# Designing a minibinder for the caspase-1 CARD

The target is the CARD domain of caspase-1 from the dog, Canis lupus familiaris.

Target sequence: MADKVLKDKRRLFVRSVDMGTINGLLDELFEKRVLNHEEMERVRCAHSTVMDQARVLIDSVLRKGPNACQIFISNICNEDIHLAQTLGLSS

Starting binder sequence: NQLRELEKQLHERLGRELRKKILKKLDRAEAQGASDEVIDAIIREDAREYKRLFEEERRRIRAAQ

In silico complex, binder last:
């Protein structure tokens, strides 16, 4: 359910998110153990633009399953209420 | 310190310029019904262009120091 919601919002997330929100999401996902340090560092270091980082980040979360997707959606709502509203996600 | 600030300003300026271009490409692709694979290819190409331009200009800034 959460994975289908997030998959439907993938394109809009990628074009809408900014660097500050990406950094906050990475930190939160690391703290909640959705991503390990290597995964977080790969997003930050291997991808040079916000959109490319966003693409890799959301795909990494989608591969981790519905629970990870629910955590990610909650993190979006906490980190960037305007982005959450753009995506039609509940707070 | 001054070198880091110049590179930060380059990052911000280049990011703004290329963001305008990629948003137009994405709008056009969406209007044409592009697949996720095509959208991803556009984003990856943009990231390669950004990296190339940033590194080229970064070297010029460092050489001037």
């Amino acid at each position: 359910m959460a994975d289908k919601v997030l998959k439907d919002k993938r394109r809009l997330f990628v074009r809408s998110v900014d660097m500050g929100t990406i950094n906050g999401l990475l930190d939160e996902l690391f703290e909640k153990r959705v991503l390990n340090h290597e995964e977080m560092e790969r997003v930050r270091c291997a991808h040079s633009t916000v959109m490319d980082q966003a693409r890799v980040l959301i795909d990494s979360v989608l591969r981790k399953g519905p629970n990870a997707c629910q955590i990610f959606i909650s993190n979006i709502c906490n980190e960037d209420i305007h982005l959450a509203q753009t995506l039609g996600l509940s707070s | 310190n001054q070198l880091r600030e110049l590179e930060k300003q380059l990052h911000e300026r280049l990011g703004r310029e290329l963001r305008k271009k990629i948003l137009k490409k994405l709008d056009r692709a969406e209007a044409q019904g592009a697949s996720d694979e095509v959208i991803d290819a556009i984003i990856r190409e943009d990231a390669r262009e950004y990296k190339r331009l940033f590194e080229e200009e970064r070297r010029r800034i460092r050489a001037a120091q």

All structures and binding effects described here are predicted by computation, not measured in a laboratory.

## The arginine-rich face

The first mutation, D40Y in the binder, is expected to lower affinity for the target sharply. Asp40, on the binder's second helix, forms a salt bridge with target Arg10 and lies against target Arg55. Tyrosine touches both arginines but has no charge to offer them. Although binder Asp36 picks up a bridge to Arg10, binder Ile43 and Ala47 each lose contact elsewhere, suggesting that the ring also unsettles the fit. The starting sequence remains the working design.

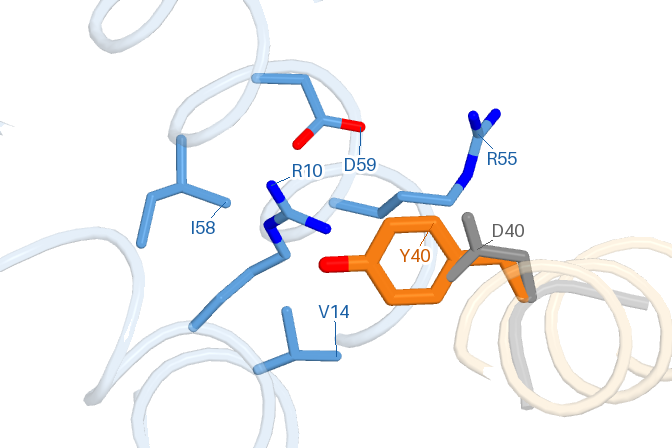
D40Y near target Arg10, Arg55 and Asp59, with the old side chain in gray, the new one in orange and target residues in blue. The close-ups each come from a single predicted structure, whose polar contacts are dashed; the text counts only contacts that most of the models share.

Compared with the working design, the mutant R19I/L26I/A34D is predicted to be far worse. In the original binder, Arg19 hydrogen-bonds to the backbone of target Arg15, Leu26 rests on target Met51, and the backbone of loop residue Ala34 bonds to target Arg11. The mutant cannot be placed reliably on the target. Isoleucine cannot make Arg19's side-chain hydrogen bond, but any of the three mutations could be responsible.

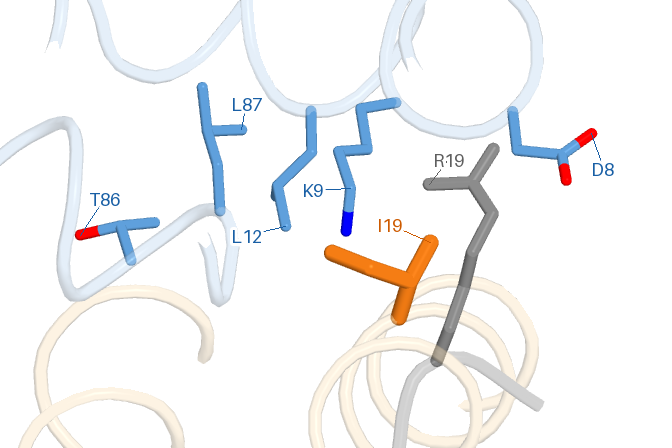
R19I with the old and new binders superimposed, shown with target Asp8, Lys9 and Leu12.

In the calculations, S35D/R44N appears to be neutral. Binder position 35, in the loop, only grazes target Arg11 as either residue. On the second helix, Asn44 replaces a close approach of positive charges with a hydrogen bond to target Arg55, which also gains a salt bridge from binder Asp40. Lost packing, including that of binder Leu23 on target Arg15, may offset this attractive chemistry. Neither mutation is kept.

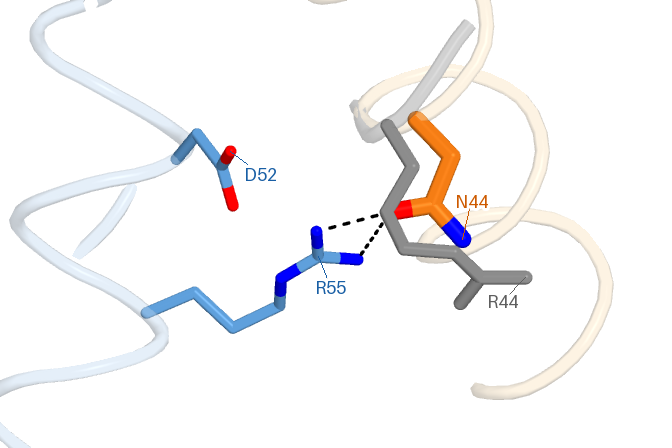
R44N beside target Asp52 and Arg55.

After I39Y, the modelled interface is plausibly as stable as before. Ile39, on the binder's second helix, scarcely reaches target Arg11, whereas the larger tyrosine lies against it. Binder Glu30 stops packing on that arginine, however, and binder Leu23 leaves target Arg15. The ring seems to redistribute contact without a net gain, and the working design is unchanged.

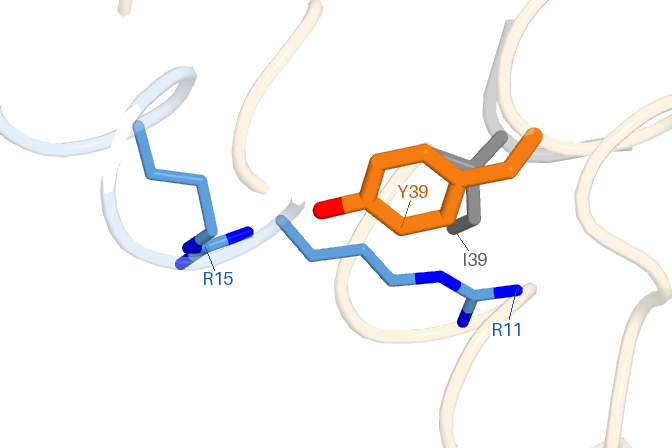
I39Y beside target Arg11 and Arg15.

## The Ser48 loop and its surroundings

Y50N in the binder is expected to leave affinity for the target intact. Tyr50, farther along the second helix, covers target Ser48 and Thr49. The smaller asparagine reaches only Thr49, but binder Lys51 now meets target His47, and binder Glu30 switches its salt bridge from target Arg11 to Arg15. The ring appears dispensable when other contacts can adjust. The mutation is not retained.

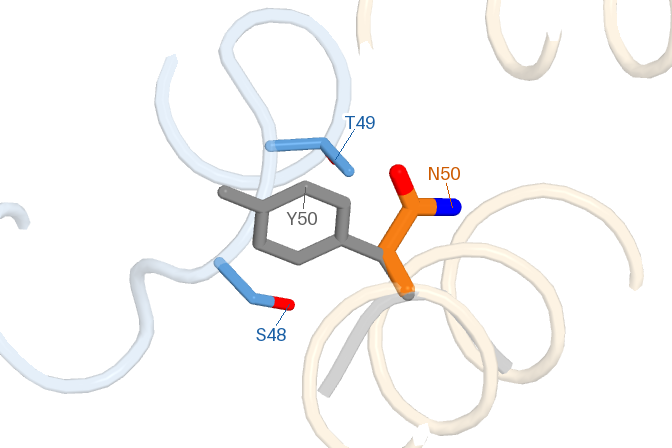
Y50N next to target Ser48 and Thr49.

Against the working design, Y50F/K51R is predicted to be slightly better. Phenylalanine preserves the packing on target Ser48 and Thr49, so that contact does not require the tyrosine hydroxyl. Binder Lys51 only brushes Ser48, while Arg51 donates a hydrogen bond to the backbone of target Ala46. That bond is a reasonable explanation for the small gain, although neither mutation is tested alone. This mutant becomes the working design.

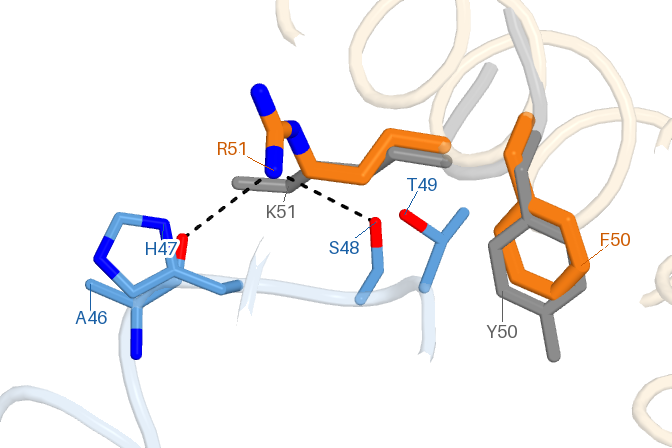
Y50F/K51R alongside target Ala46, His47, Ser48 and Thr49.

By computation, K8R/I39Y/D46E appears to compromise binding. Binder position 8 makes no lasting contact before or after. Tyr39 settles on target Arg11, and Glu46 reaches farther than aspartate to hydrogen-bond with target Thr49. Meanwhile, binder Ile22 loses target Met51 and binder Ile43 loses target Arg55. These packing losses may outweigh the gains, and the mutant is set aside.

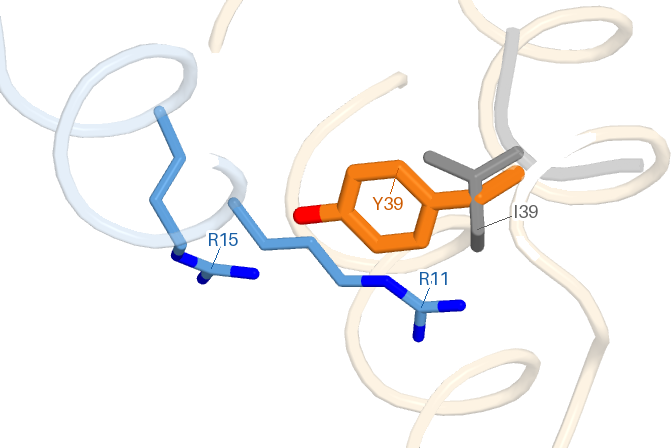
The I39Y mutation of K8R/I39Y/D46E, with target Arg11 and Arg15.

With A47E, the predicted interface is plausibly more stable. Ala47, on the binder's second helix, touches target Asp52 and hydrogen-bonds to target Ser48 through its own backbone. Glutamate packs against target His47, Ser48 and Asp52, and bonds to both the backbone and the side chains of target Ser48 and Thr49.

A carboxylate is well suited to accepting hydrogen bonds from a loop's amide and hydroxyl groups. Here that benefit apparently exceeds the cost of approaching the negatively charged Asp52. Because the mutation is made alone, the gain can be assigned to it, and Glu47 joins the working design.

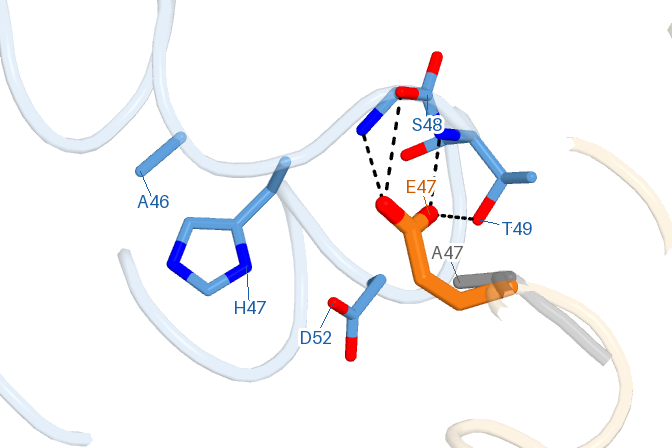
A47E among target His47, Ser48, Thr49 and Asp52.

## Side chains along the two helices

D36E/R44K is expected to lower affinity for the target. Both mutations lie on the binder's second helix and conserve charge. Glu36 keeps the salt bridge to target Arg11 and adds target Arg10, while Lys44 stays close to target Arg55, as arginine does. Binder His11 loses a hydrogen bond to the backbone of target Ser48, and binder Glu30 loses packing on Arg11. These modest shifts do not clearly explain the decline, and the pair is dropped.

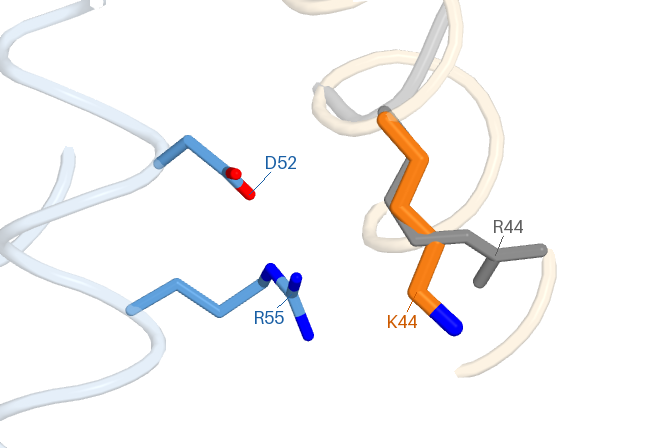
R44K beside target Asp52 and Arg55.

Relative to the working design, R4E/D46E/E55R is predicted to be worse. Binder positions 4 and 55 have no persistent contact with the target in either form, and Glu46 turns a glancing touch on target Thr49 into packing. Binder Ile22 again loses target Met51, which binder Arg19 now touches. That exchange, or altered charge on the binder's helices, may account for the result. None of these mutations is carried forward from this mutant.

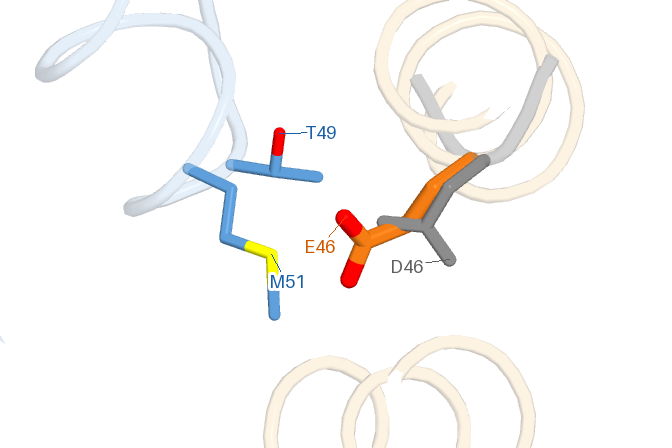
D46E near target Thr49 and Met51.

In the model, H11F/I39Y/D46E appears to be neutral. Phe11, on the binder's first helix, cannot make histidine's hydrogen bond to the backbone of target Ser48. Tyr39 and Glu46 add packing on target Arg11 and Thr49, respectively, and this time binder Ile22 stays on target Met51. The effects may cancel, or each may simply be small. The working design stays the same.

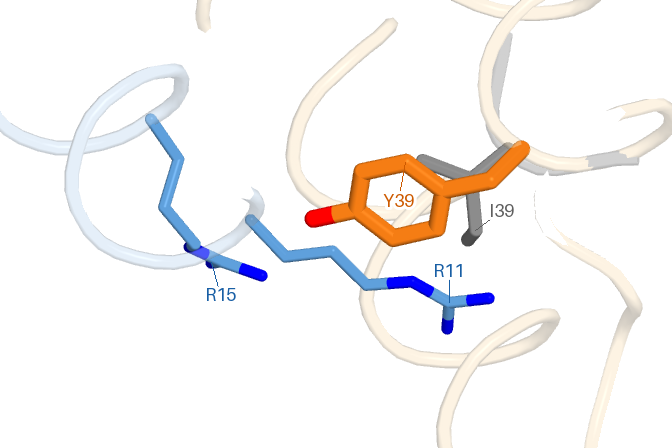
The I39Y mutation of H11F/I39Y/D46E, with target Arg11 and Arg15.

When I39Y is made alone in the current working design, the computed interface is plausibly as stable as before. The ring again lies on target Arg11, and the backbone of binder Ser35 gains a hydrogen bond to the same residue, while binder Glu30 gives up its packing there. Extra contact with an already well-engaged arginine seems to add little, and the mutant is not adopted.

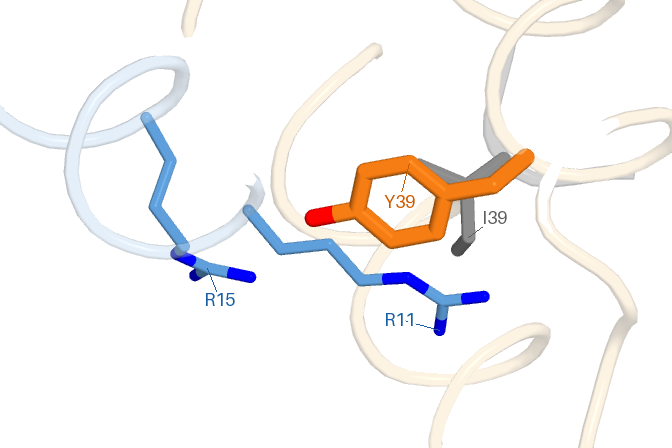
I39Y as a single mutation, with target Arg11 and Arg15.

D36Q/D40E/E47V is expected to reduce affinity for the target greatly. In the working design, Asp36 pairs with target Arg11, Asp40 pairs with target Arg10, and Glu47 bonds to target Ser48 and Thr49. The mutations neutralize the first acid, lengthen the second and replace the third with a nonpolar branch. No dependable binding arrangement emerges, so the loss of polar anchors is a likely cause that cannot be pinned on one position. The mutant is discarded.

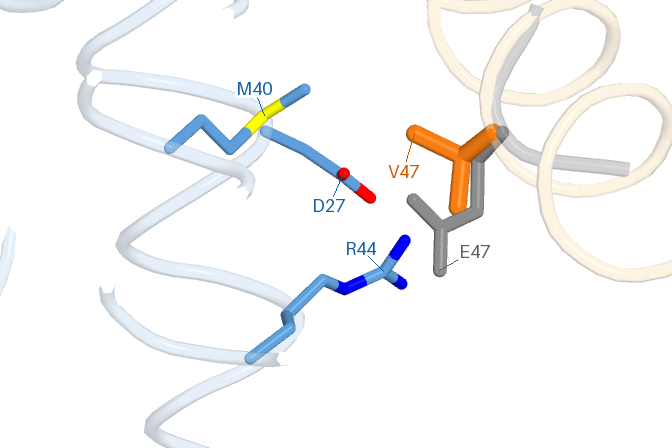
E47V with the old and new binders superimposed, shown with target Asp27, Met40 and Arg44.

Set against the working design, K20Q is predicted to be equivalent. Neither lysine nor glutamine at this first-helix position holds a contact with the target, and the mutation is not kept. The bond from binder His11 to target Ser48 and the packing of binder Glu30 on target Arg11 both disappear without evident cost. Those same losses are therefore unlikely to explain the D36E/R44K result.

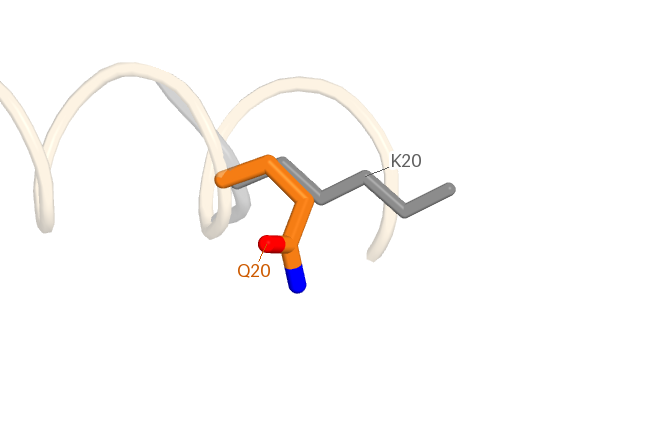
K20Q on the binder, with no target residue near enough to be drawn.

According to the calculations, D27Q/E30Y appears to compromise binding severely. On the binder's first helix, Asp27 forms a salt bridge with target Arg15, and Glu30 does so with target Arg11. Both replacements are uncharged, and the mutant's position on the target is too uncertain to read contacts from. The arginines probably need acidic partners here, although the two mutations are not separated. The working design keeps both acids.

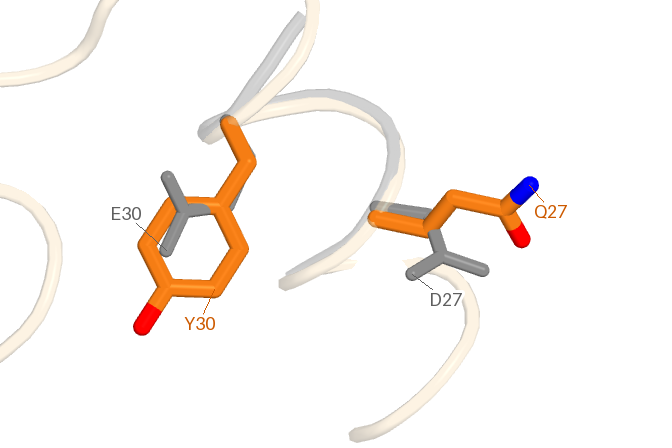
D27Q/E30Y with the old and new binders superimposed and no target residue drawn.

## Around Met51 and Arg15

After I22Y/I39Y/D46E, the modelled interface is plausibly more stable. Tyr22, on the binder's first helix, makes less contact with target Met51 than isoleucine does, but nearby binder Arg19 gains a hydrogen bond to the backbone of target Val17. Tyr39 and Glu46 make their familiar contacts with target Arg11 and Thr49.

Since I39Y and H11F/I39Y/D46E are neutral in the same background, Tyr22 is a candidate for the gain, perhaps by repositioning Arg19. No mutant isolates it, however. The result also cautions against blaming earlier declines solely on lost contact between position 22 and Met51. All three mutations enter the working design.

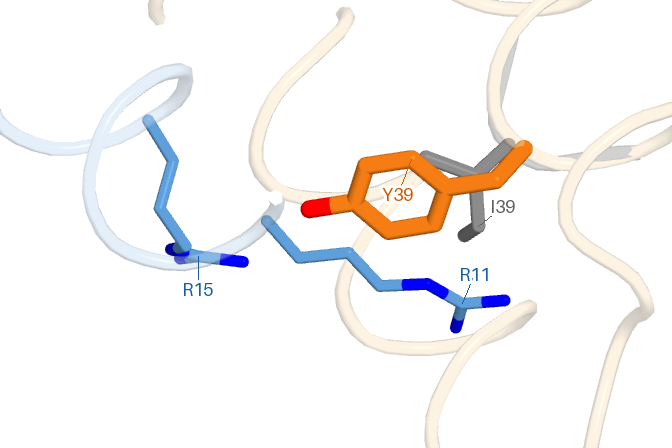
The I39Y mutation of I22Y/I39Y/D46E, with target Arg11 and Arg15.

H11L/D27E/R51H is expected to lower affinity for the target. Binder position 11 loses only a faint touch on target Ser48. Glu27 keeps aspartate's charge but loses its salt bridge to target Arg15, which instead meets binder Leu26, Glu30 and Tyr39. His51 trades arginine's bond to the backbone of target Ala46 for one to Ser48, and binder Glu47 loses its bond to that serine's side chain. The substitute contacts seem poorer than the originals, and the mutant is rejected.

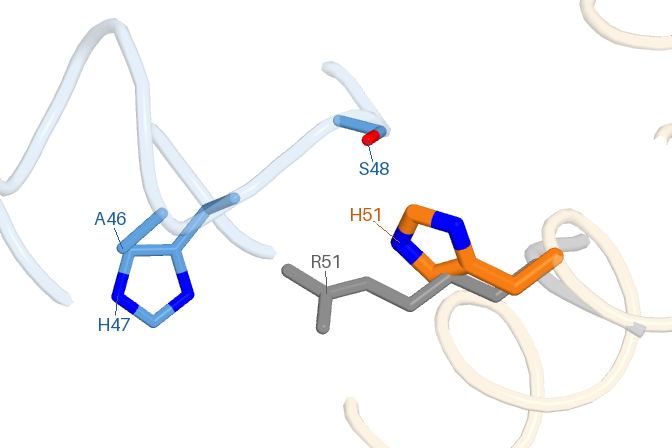
R51H alongside target Ala46, His47 and Ser48.

## The interface as a whole

The best design carries I22Y/I39Y/D46E/A47E/Y50F/K51R. It is predicted to bind far better than the starting design, and its interface is modelled with confidence.

Final binder sequence: NQLRELEKQLHERLGRELRKKYLKKLDRAEAQGASDEVYDAIIREEEREFRRLFEEERRRIRAAQ

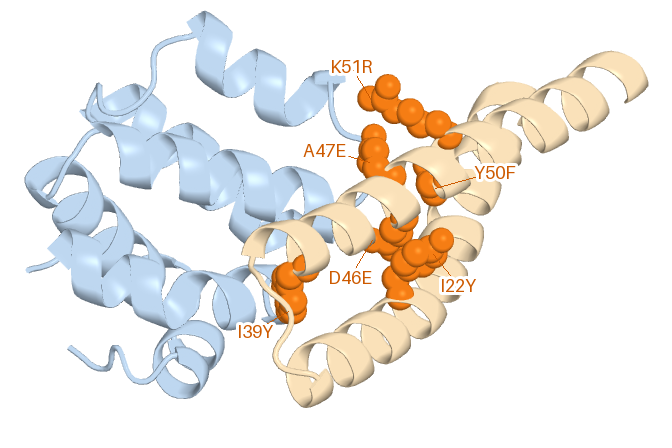
The final complex, with the target in pale blue, the binder in pale orange and side chains that differ from the start as orange spheres.

The predictions favor a binder that meets the target's arginines with acids: Asp27 for Arg15, Glu30 and Asp36 for Arg11, and Asp40 for Arg10. Beside these pairs, nonpolar binder residues Leu23, Leu26 and Ile43 cover target Met51, while binder Arg19 bonds to the backbone of target Arg15 and Val17.

At the target's Ser48 loop, the clearest preference is for a hydrogen-bond-accepting glutamate at binder position 47. Phe50 and Arg51 together add a little, although position 50 also tolerates asparagine. Tyr22, Tyr39 and Glu46 are supported only as a set.

The predictions disfavor tyrosine at binder position 40, combinations that strip the anchoring acids, and the joint change R19I/L26I/A34D. Even aspartate-to-glutamate swaps at positions 27, 36 and 40 deserve caution: each occurs only alongside other mutations, but always in a mutant with weaker predicted binding, which suggests that side-chain length matters here as well as charge.